Target, an HTH cro/C1-type domain-containing protein from Nitrobacteraceae (possibly one domain of it): MRGTELPEWRKRNGFTQETLRIALGVKSRQTIITWEKQTDPLPRLVKLALLALENFPEERNVTALATVHRTPIPASF

Starting design, an 88-residue minibinder: SSMIDSMIRRVKNALKGGPIADAFFDELLDIINNPAELKVAPDDDEDDEDDDATRLMVRIASILLSGAAARIARTAIRMKVKEKRAQQ

Co-folded model of the target and the binder:
Amino acid sequence: MRGTELPEWRKRNGFTQETLRIALGVKSRQTIITWEKQTDPLPRLVKLALLALENFPEERNVTALATVHRTPIPASF
Amino acid sequence: SSMIDSMIRRVKNALKGGPIADAFFDELLDIINNPAELKVAPDDDEDDEDDDATRLMVRIASILLSGAAARIARTAIRMKVKEKRAQQ
């Protein structure tokens, strides 16, 4: 996967740039932005981390662990 | 092969995941043993406790493991990264 394909992957998997940063544990949203501009393939380690998030979906929901982005409440009924 | 490698191997033996978790852990070990694979971004902050490569590897270990095994794996990864960088 090339870096310029990351925005589509990110959106397909339900991430903003900030929630992907949190899910990967990287220090800055700028790192995500830099990857998304890259025309070369992403580093092997980055690809492995993204694939881990795909294969273990409960780890994509950082709100269940930390707090901030989860909109909470389904409709009653 | 170091004492760190032995720690990582024992943690891998504690994995309860099927072949998928094993494959991820094997791939992670292969990456950590190749220092060229540890560059993942231009560094946007040079103060370094953990760089982004270390953070990514620690995050993958936390996805694959839980509890004490995850804590052991994260410690071993940090030690192994330091070991590999000292060899360069």

The site centered on a largely hydrophobic helical face of the target, formed by Leu45, Val46, Leu48, Ala49, Leu51, Ala52 and Leu53, with Arg44 at one end and Phe56 in a loop at the other. Beside it lay Ala23, Leu24, Trp35 and a loop running from Gly25 to Lys27. The binder covered this surface with its second and third helices and the long, acidic loop between them.

All structures and outcomes here are a model's predictions, and none is a laboratory measurement. Each round mutated the parent sequence, meaning the best design up to that point, and was judged against it.

Round 1 introduced D51S, and the modelled interface improved. The binder's Asp51, in the acidic loop, had made no steady contact, and serine only grazed the target's Lys27. Elsewhere, binder Ile31 gained packing on Leu48, while Val40 lost Pro43 and Leu56 lost Val46. These small exchanges did not clearly explain the gain. D51S entered the parent sequence.

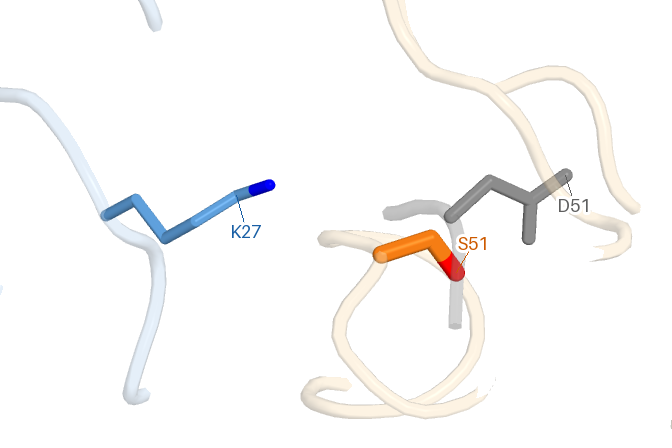
D51S beside the target's Lys27, with the old side chain in gray, the new one in orange and target residues in blue. In every panel, a dashed line is a polar contact in that particular model; the text follows the consensus of the predictions, so the two can differ.

I20G, in round 2, scored below the parent sequence and was dropped. Ile20, on the binder's second helix, had only brushed the target's Asn55, but glycine made no steady contact, and binder Phe24 lost its packing on Phe56. Glycine is a poor helix former, so it may have loosened this end of the helix.

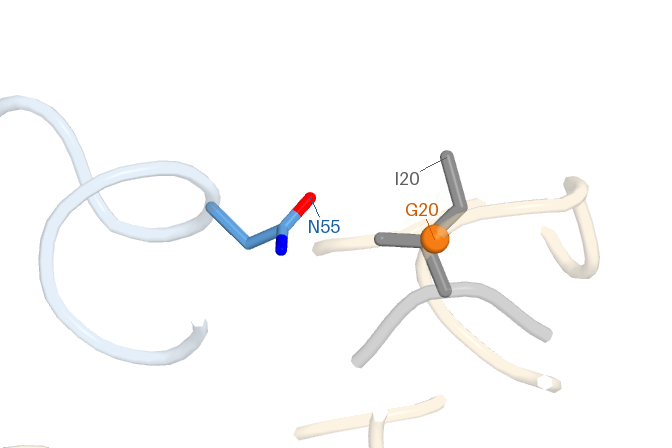
I20G and the target's Asn55, with the old binder laid onto the new pose.

Round 3 tested V40S, which was predicted to weaken binding and was not kept. The binder's loop residue Val40 had packed on the target's Leu45 and Val46 and made a backbone hydrogen bond to Trp35. Serine merely grazed Thr31. The pose shifted, binder Leu38 and Lys39 took over contact with Trp35, and Leu28 and Glu37 lost their packing on the target. Valine's hydrophobic branches probably held the loop in register.

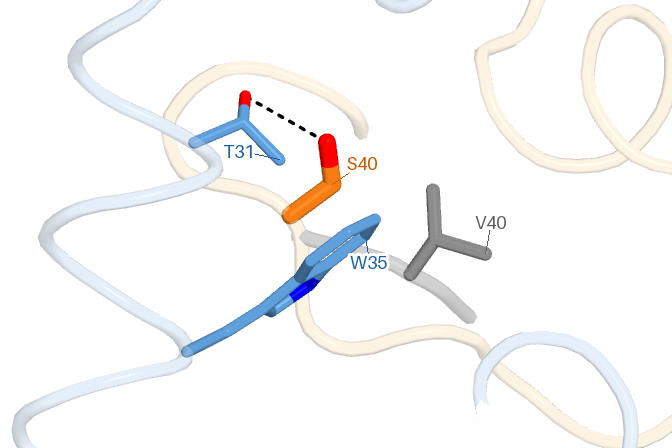
V40S and the target's Thr31 and Trp35, with the old binder laid onto the new pose.

With R55D in round 4, the modelled interface deteriorated sharply. Arg55, on the binder's third helix, had lain against the target's Gly25 and Lys27 and hydrogen-bonded to the Gly25 backbone. Aspartate formed a salt bridge with Lys27 but gave up those contacts, and binder Asp52 lost its hold on Val26 and Lys27. Arginine's reach and backbone bond apparently mattered more than a complementary charge, and it stayed.

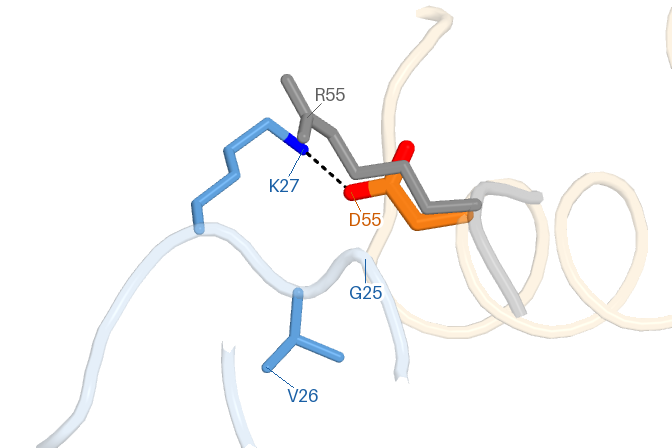
R55D with the target's Gly25, Val26 and Lys27.

S51T, the mutation in round 5, scored far below the parent sequence and was discarded. Threonine grazed the target's Lys27 just as serine had, while the packing changes of round 1 were reversed. The contacts did not account for so large a drop, though threonine's branched side chain may have restricted the loop. Removing aspartate's charge was evidently not enough by itself.

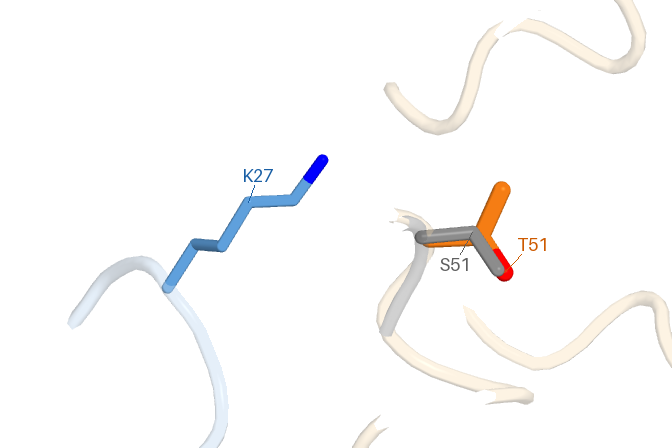
S51T beside the target's Lys27.

Round 6 combined D44F+R59M, and the pair was expected to reduce affinity greatly. In the binder's loop, Asp44 had barely reached the target's Lys27, and phenylalanine found no steady partner. On the third helix, Arg59 had hydrogen-bonded to the backbones of target Ala23 and Glu59 and formed a salt bridge with the latter. Methionine kept the packing on Leu24 and added Ala49 and Leu53, but could make none of those polar bonds. Their loss was a plausible cause, although the mutations were not separated. Neither was retained.

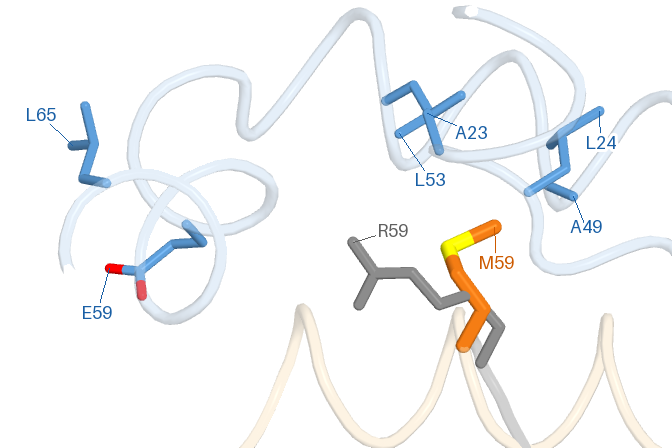
R59M with the target's Ala23, Leu24, Ala49, Leu53, Glu59 and Leu65.

In round 7, E37D+M57F underperformed in silico and was set aside. The binder's loop residue Glu37 had packed on the target's Arg44, and aspartate did so too while adding a salt bridge. On the third helix, Met57 had packed on Leu45, which phenylalanine hardly reached. A rigid ring may have fitted poorly where a flexible chain had lain, but the pair left the cause uncertain.

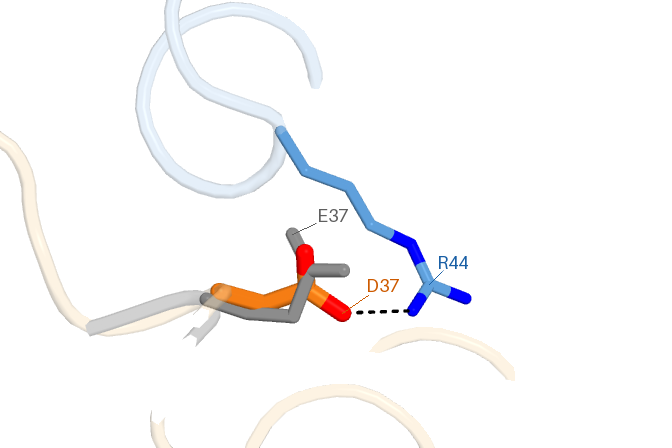
E37D beside the target's Arg44.

Round 8 made the conservative mutation R59K, which was predicted to weaken binding. Lysine kept the positive charge and the packing on target Leu24, yet lost the backbone hydrogen bonds to Ala23 and Glu59, along with the salt bridge. Like methionine, it lacks arginine's flat guanidinium group, which can donate hydrogen bonds in several directions. That geometry seemed to be what the position needed, and the binder kept Arg59.

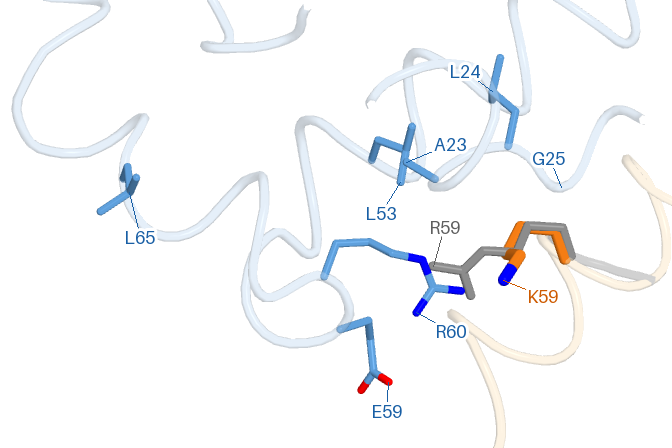
R59K with the target's Ala23, Leu24, Gly25, Leu53, Glu59, Arg60 and Leu65.

The modelled interface deteriorated under D52S in round 9. Asp52, on the binder's third helix, had packed on the target's Val26 and hydrogen-bonded to the backbone of Lys27. Serine lost both interactions and only brushed Thr31. A carboxylate is a good acceptor for an exposed backbone amide, and serine was probably too short to substitute. The parent sequence was unchanged.

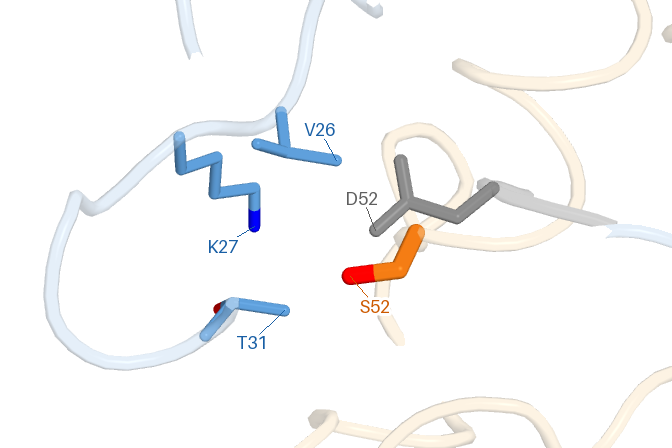
D52S with the target's Val26, Lys27 and Thr31.

R71L scored below the parent sequence in round 10 and was left out. Neither arginine nor leucine at this position on the binder's fourth helix touched the target steadily, so the contacts offered no explanation.

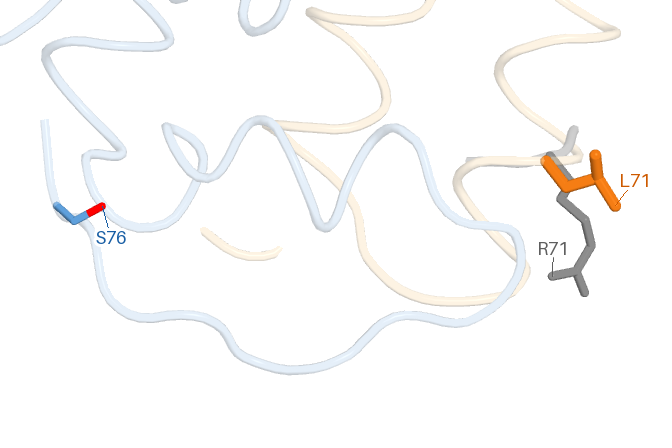
R71L and the target's Ser76.

Round 11 paired F24I+D43G, and the combination outperformed the parent sequence in silico. On the binder's second helix, isoleucine kept phenylalanine's packing on target Leu48, Leu51 and Ala52 but gave up Asn55 and Phe56, which binder Ile20 and Lys16, respectively, picked up. Loop position 43 made no steady contact before or after. The smaller side chain may have let its neighbors settle closer, or glycine may have relaxed the loop. Neither could be credited alone, and both were carried forward.

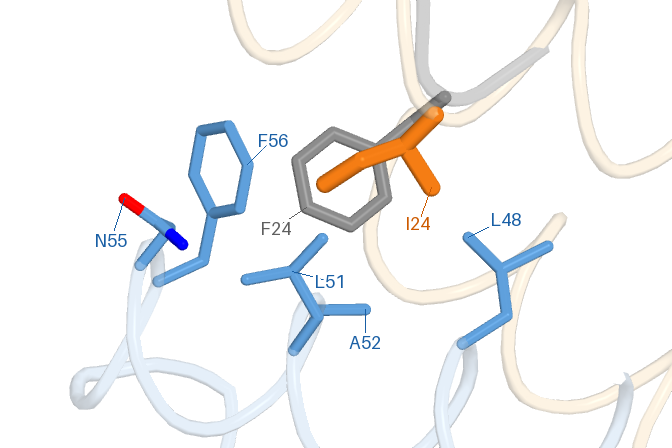
F24I with the target's Leu48, Leu51, Ala52, Asn55 and Phe56.

I24A+E37D, in round 12, scored about level with the new parent sequence and was not adopted. Alanine lost the binder's packing on target Leu51 and Ala52 at this position and barely met Leu48. Aspartate preserved the packing and salt bridge that Glu37 made with Arg44 in this parent. Position 24 thus seemed tolerant of a small side chain, unless the two mutations offset each other.

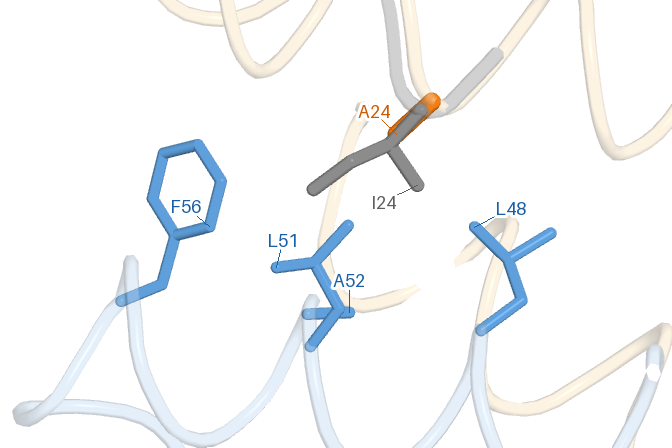
I24A with the target's Leu48, Leu51, Ala52 and Phe56.

Round 13 brought G18N, which was expected to enhance affinity and joined the parent sequence. Gly18, in the loop before the binder's second helix, had made no steady contact, whereas asparagine packed on the target's Phe56. Binder Ile20 also gained Phe56 as Lys16 lost it, and Arg59 reached Leu65. Replacing a flexible glycine may have steadied this edge of the interface.

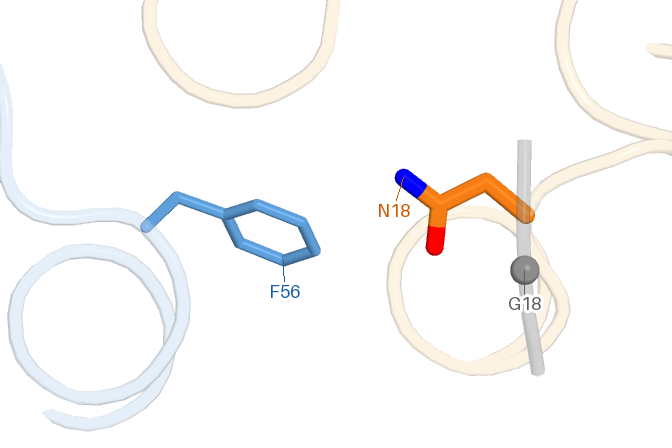
G18N beside the target's Phe56.

L28D+R59L scored far below the parent sequence in round 14 and was rejected. The model could not place the binder with confidence, so no new contacts could be read. Previously, binder Leu28 had packed on the target's Leu48, and Arg59 had hydrogen-bonded to the Ala23 backbone and packed on Ala23, Leu24 and Leu65. Putting a charge against a hydrophobic face and removing a hydrogen-bond donor could each have contributed.

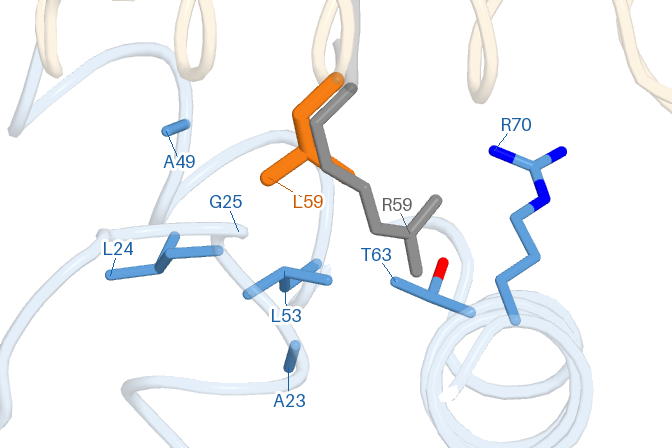
R59L with the target's Ala23, Leu24, Gly25, Ala49, Leu53, Thr63 and Arg70.

In round 15, A21S+D52Y was predicted to weaken binding and went no further. Ala21, on the binder's second helix, had packed on the target's Phe56. Serine scarcely did, and binder Asn18 and Ile20 lost that ring too. Tyrosine packed on Val26, Lys27 and Thr31 and hydrogen-bonded to Thr31 and the Ser28 backbone, but lacked aspartate's bond to the Lys27 backbone. Its new contacts did not rescue the pair, and the cost could have arisen at either position.

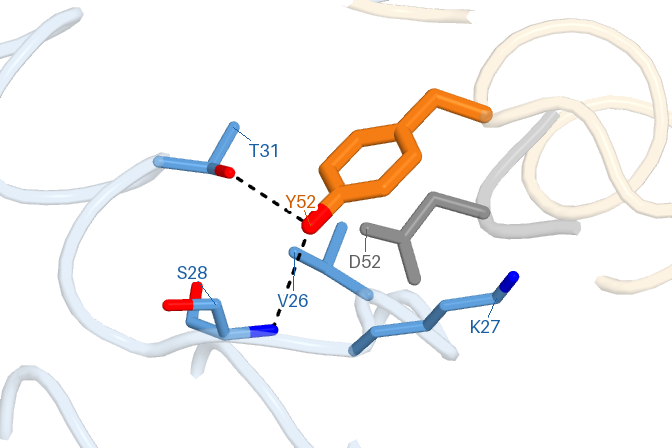
D52Y with the target's Val26, Lys27, Ser28 and Thr31.

Round 16 tried R74Q, and predicted binding was essentially unchanged. Neither side chain made steady target contact from this spot on the binder's fourth helix, consistent with the neutral result. Arg74 remained.

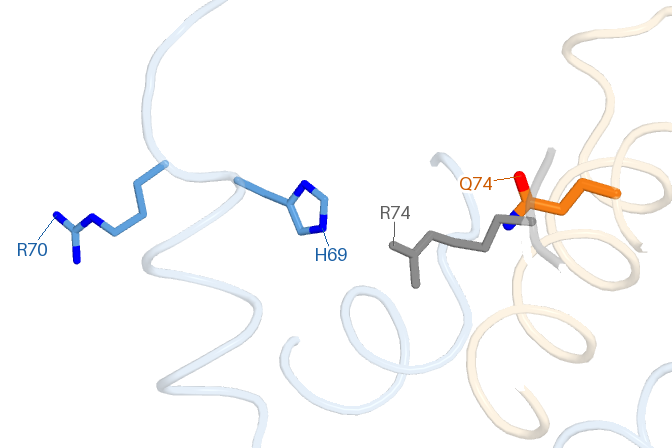
R74Q with the target's His69 and Arg70.

N18Y, in round 17, performed on a par with the parent sequence in silico, so asparagine stayed. Tyrosine lost the packing on the target's Phe56, and binder Arg59 no longer reached Leu65. Those contacts therefore seemed dispensable, suggesting that the gain in round 13 owed more to replacing glycine than to a specific fit of asparagine.

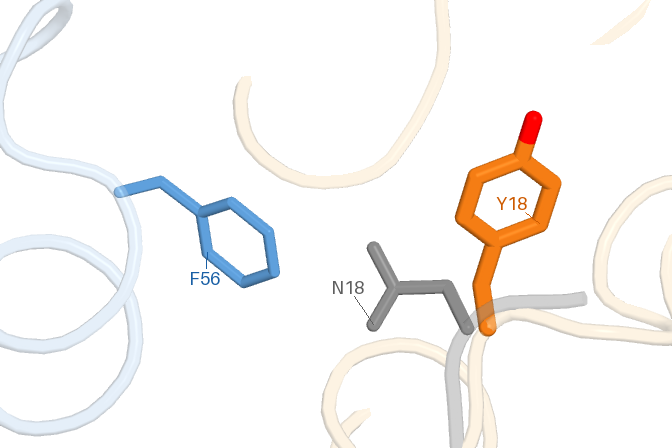
N18Y and the target's Phe56.

With M57A in round 18, the modelled interface held roughly steady, and the mutation was not taken up. Alanine barely reached the target's Leu45, where methionine had packed. Binder Asn18 and Leu28 also lost their contacts, while Asp48 gained a salt bridge with Lys27. Read alongside round 7, this suggested that position 57 could spare its packing but might not accommodate a bulky ring.

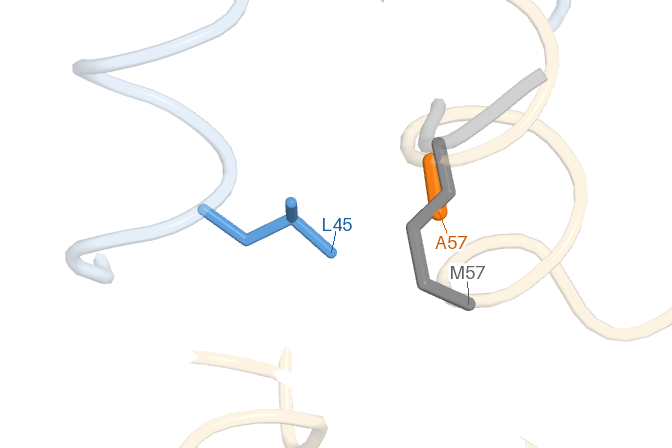
M57A beside the target's Leu45.

The best design was the one reached in round 13, carrying G18N+F24I+D43G+D51S. It scored far above the starting design and had a confidently predicted interface.

Final design: SSMIDSMIRRVKNALKGNPIADAIFDELLDIINNPAELKVAPGDDEDDEDSDATRLMVRIASILLSGAAARIARTAIRMKVKEKRAQQ

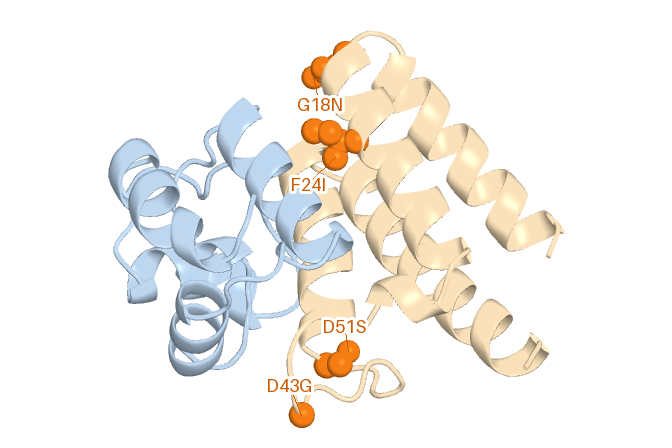
The whole final complex, with the target in pale blue, the binder in pale orange and side chains that differ from the start as orange spheres.

Overall, the predictions favored a hydrophobic center bordered by precise polar contacts. Binder Ile24, Leu28, Ile31, Leu56, Ile60 and Ile63 covered the target's nonpolar face, although most were never varied alone and position 24 did not need a ring. Hydrophobic Val40 appeared to anchor the loop on target Leu45 and Val46. At one edge, binder Ile20 and Ala21 lay against Phe56, and at the other, acidic Glu27, Asp30 and Glu37 paired with Arg44.

The clearest side-chain preferences were for hydrogen bonds to the target's backbone: binder Asp52 to Lys27, Arg55 to Gly25 and Arg59 to Ala23. Every variant that replaced one of these scored lower, even when it kept the charge or added a salt bridge or packing. In the binder's loops, the model favored serine at 51 and asparagine or tyrosine over glycine at 18. It disfavored glycine at 20, serine at 40, threonine at 51 and leucine at 71, and, on the weaker evidence of paired mutations, a charge at 28 or a bulky ring at 57.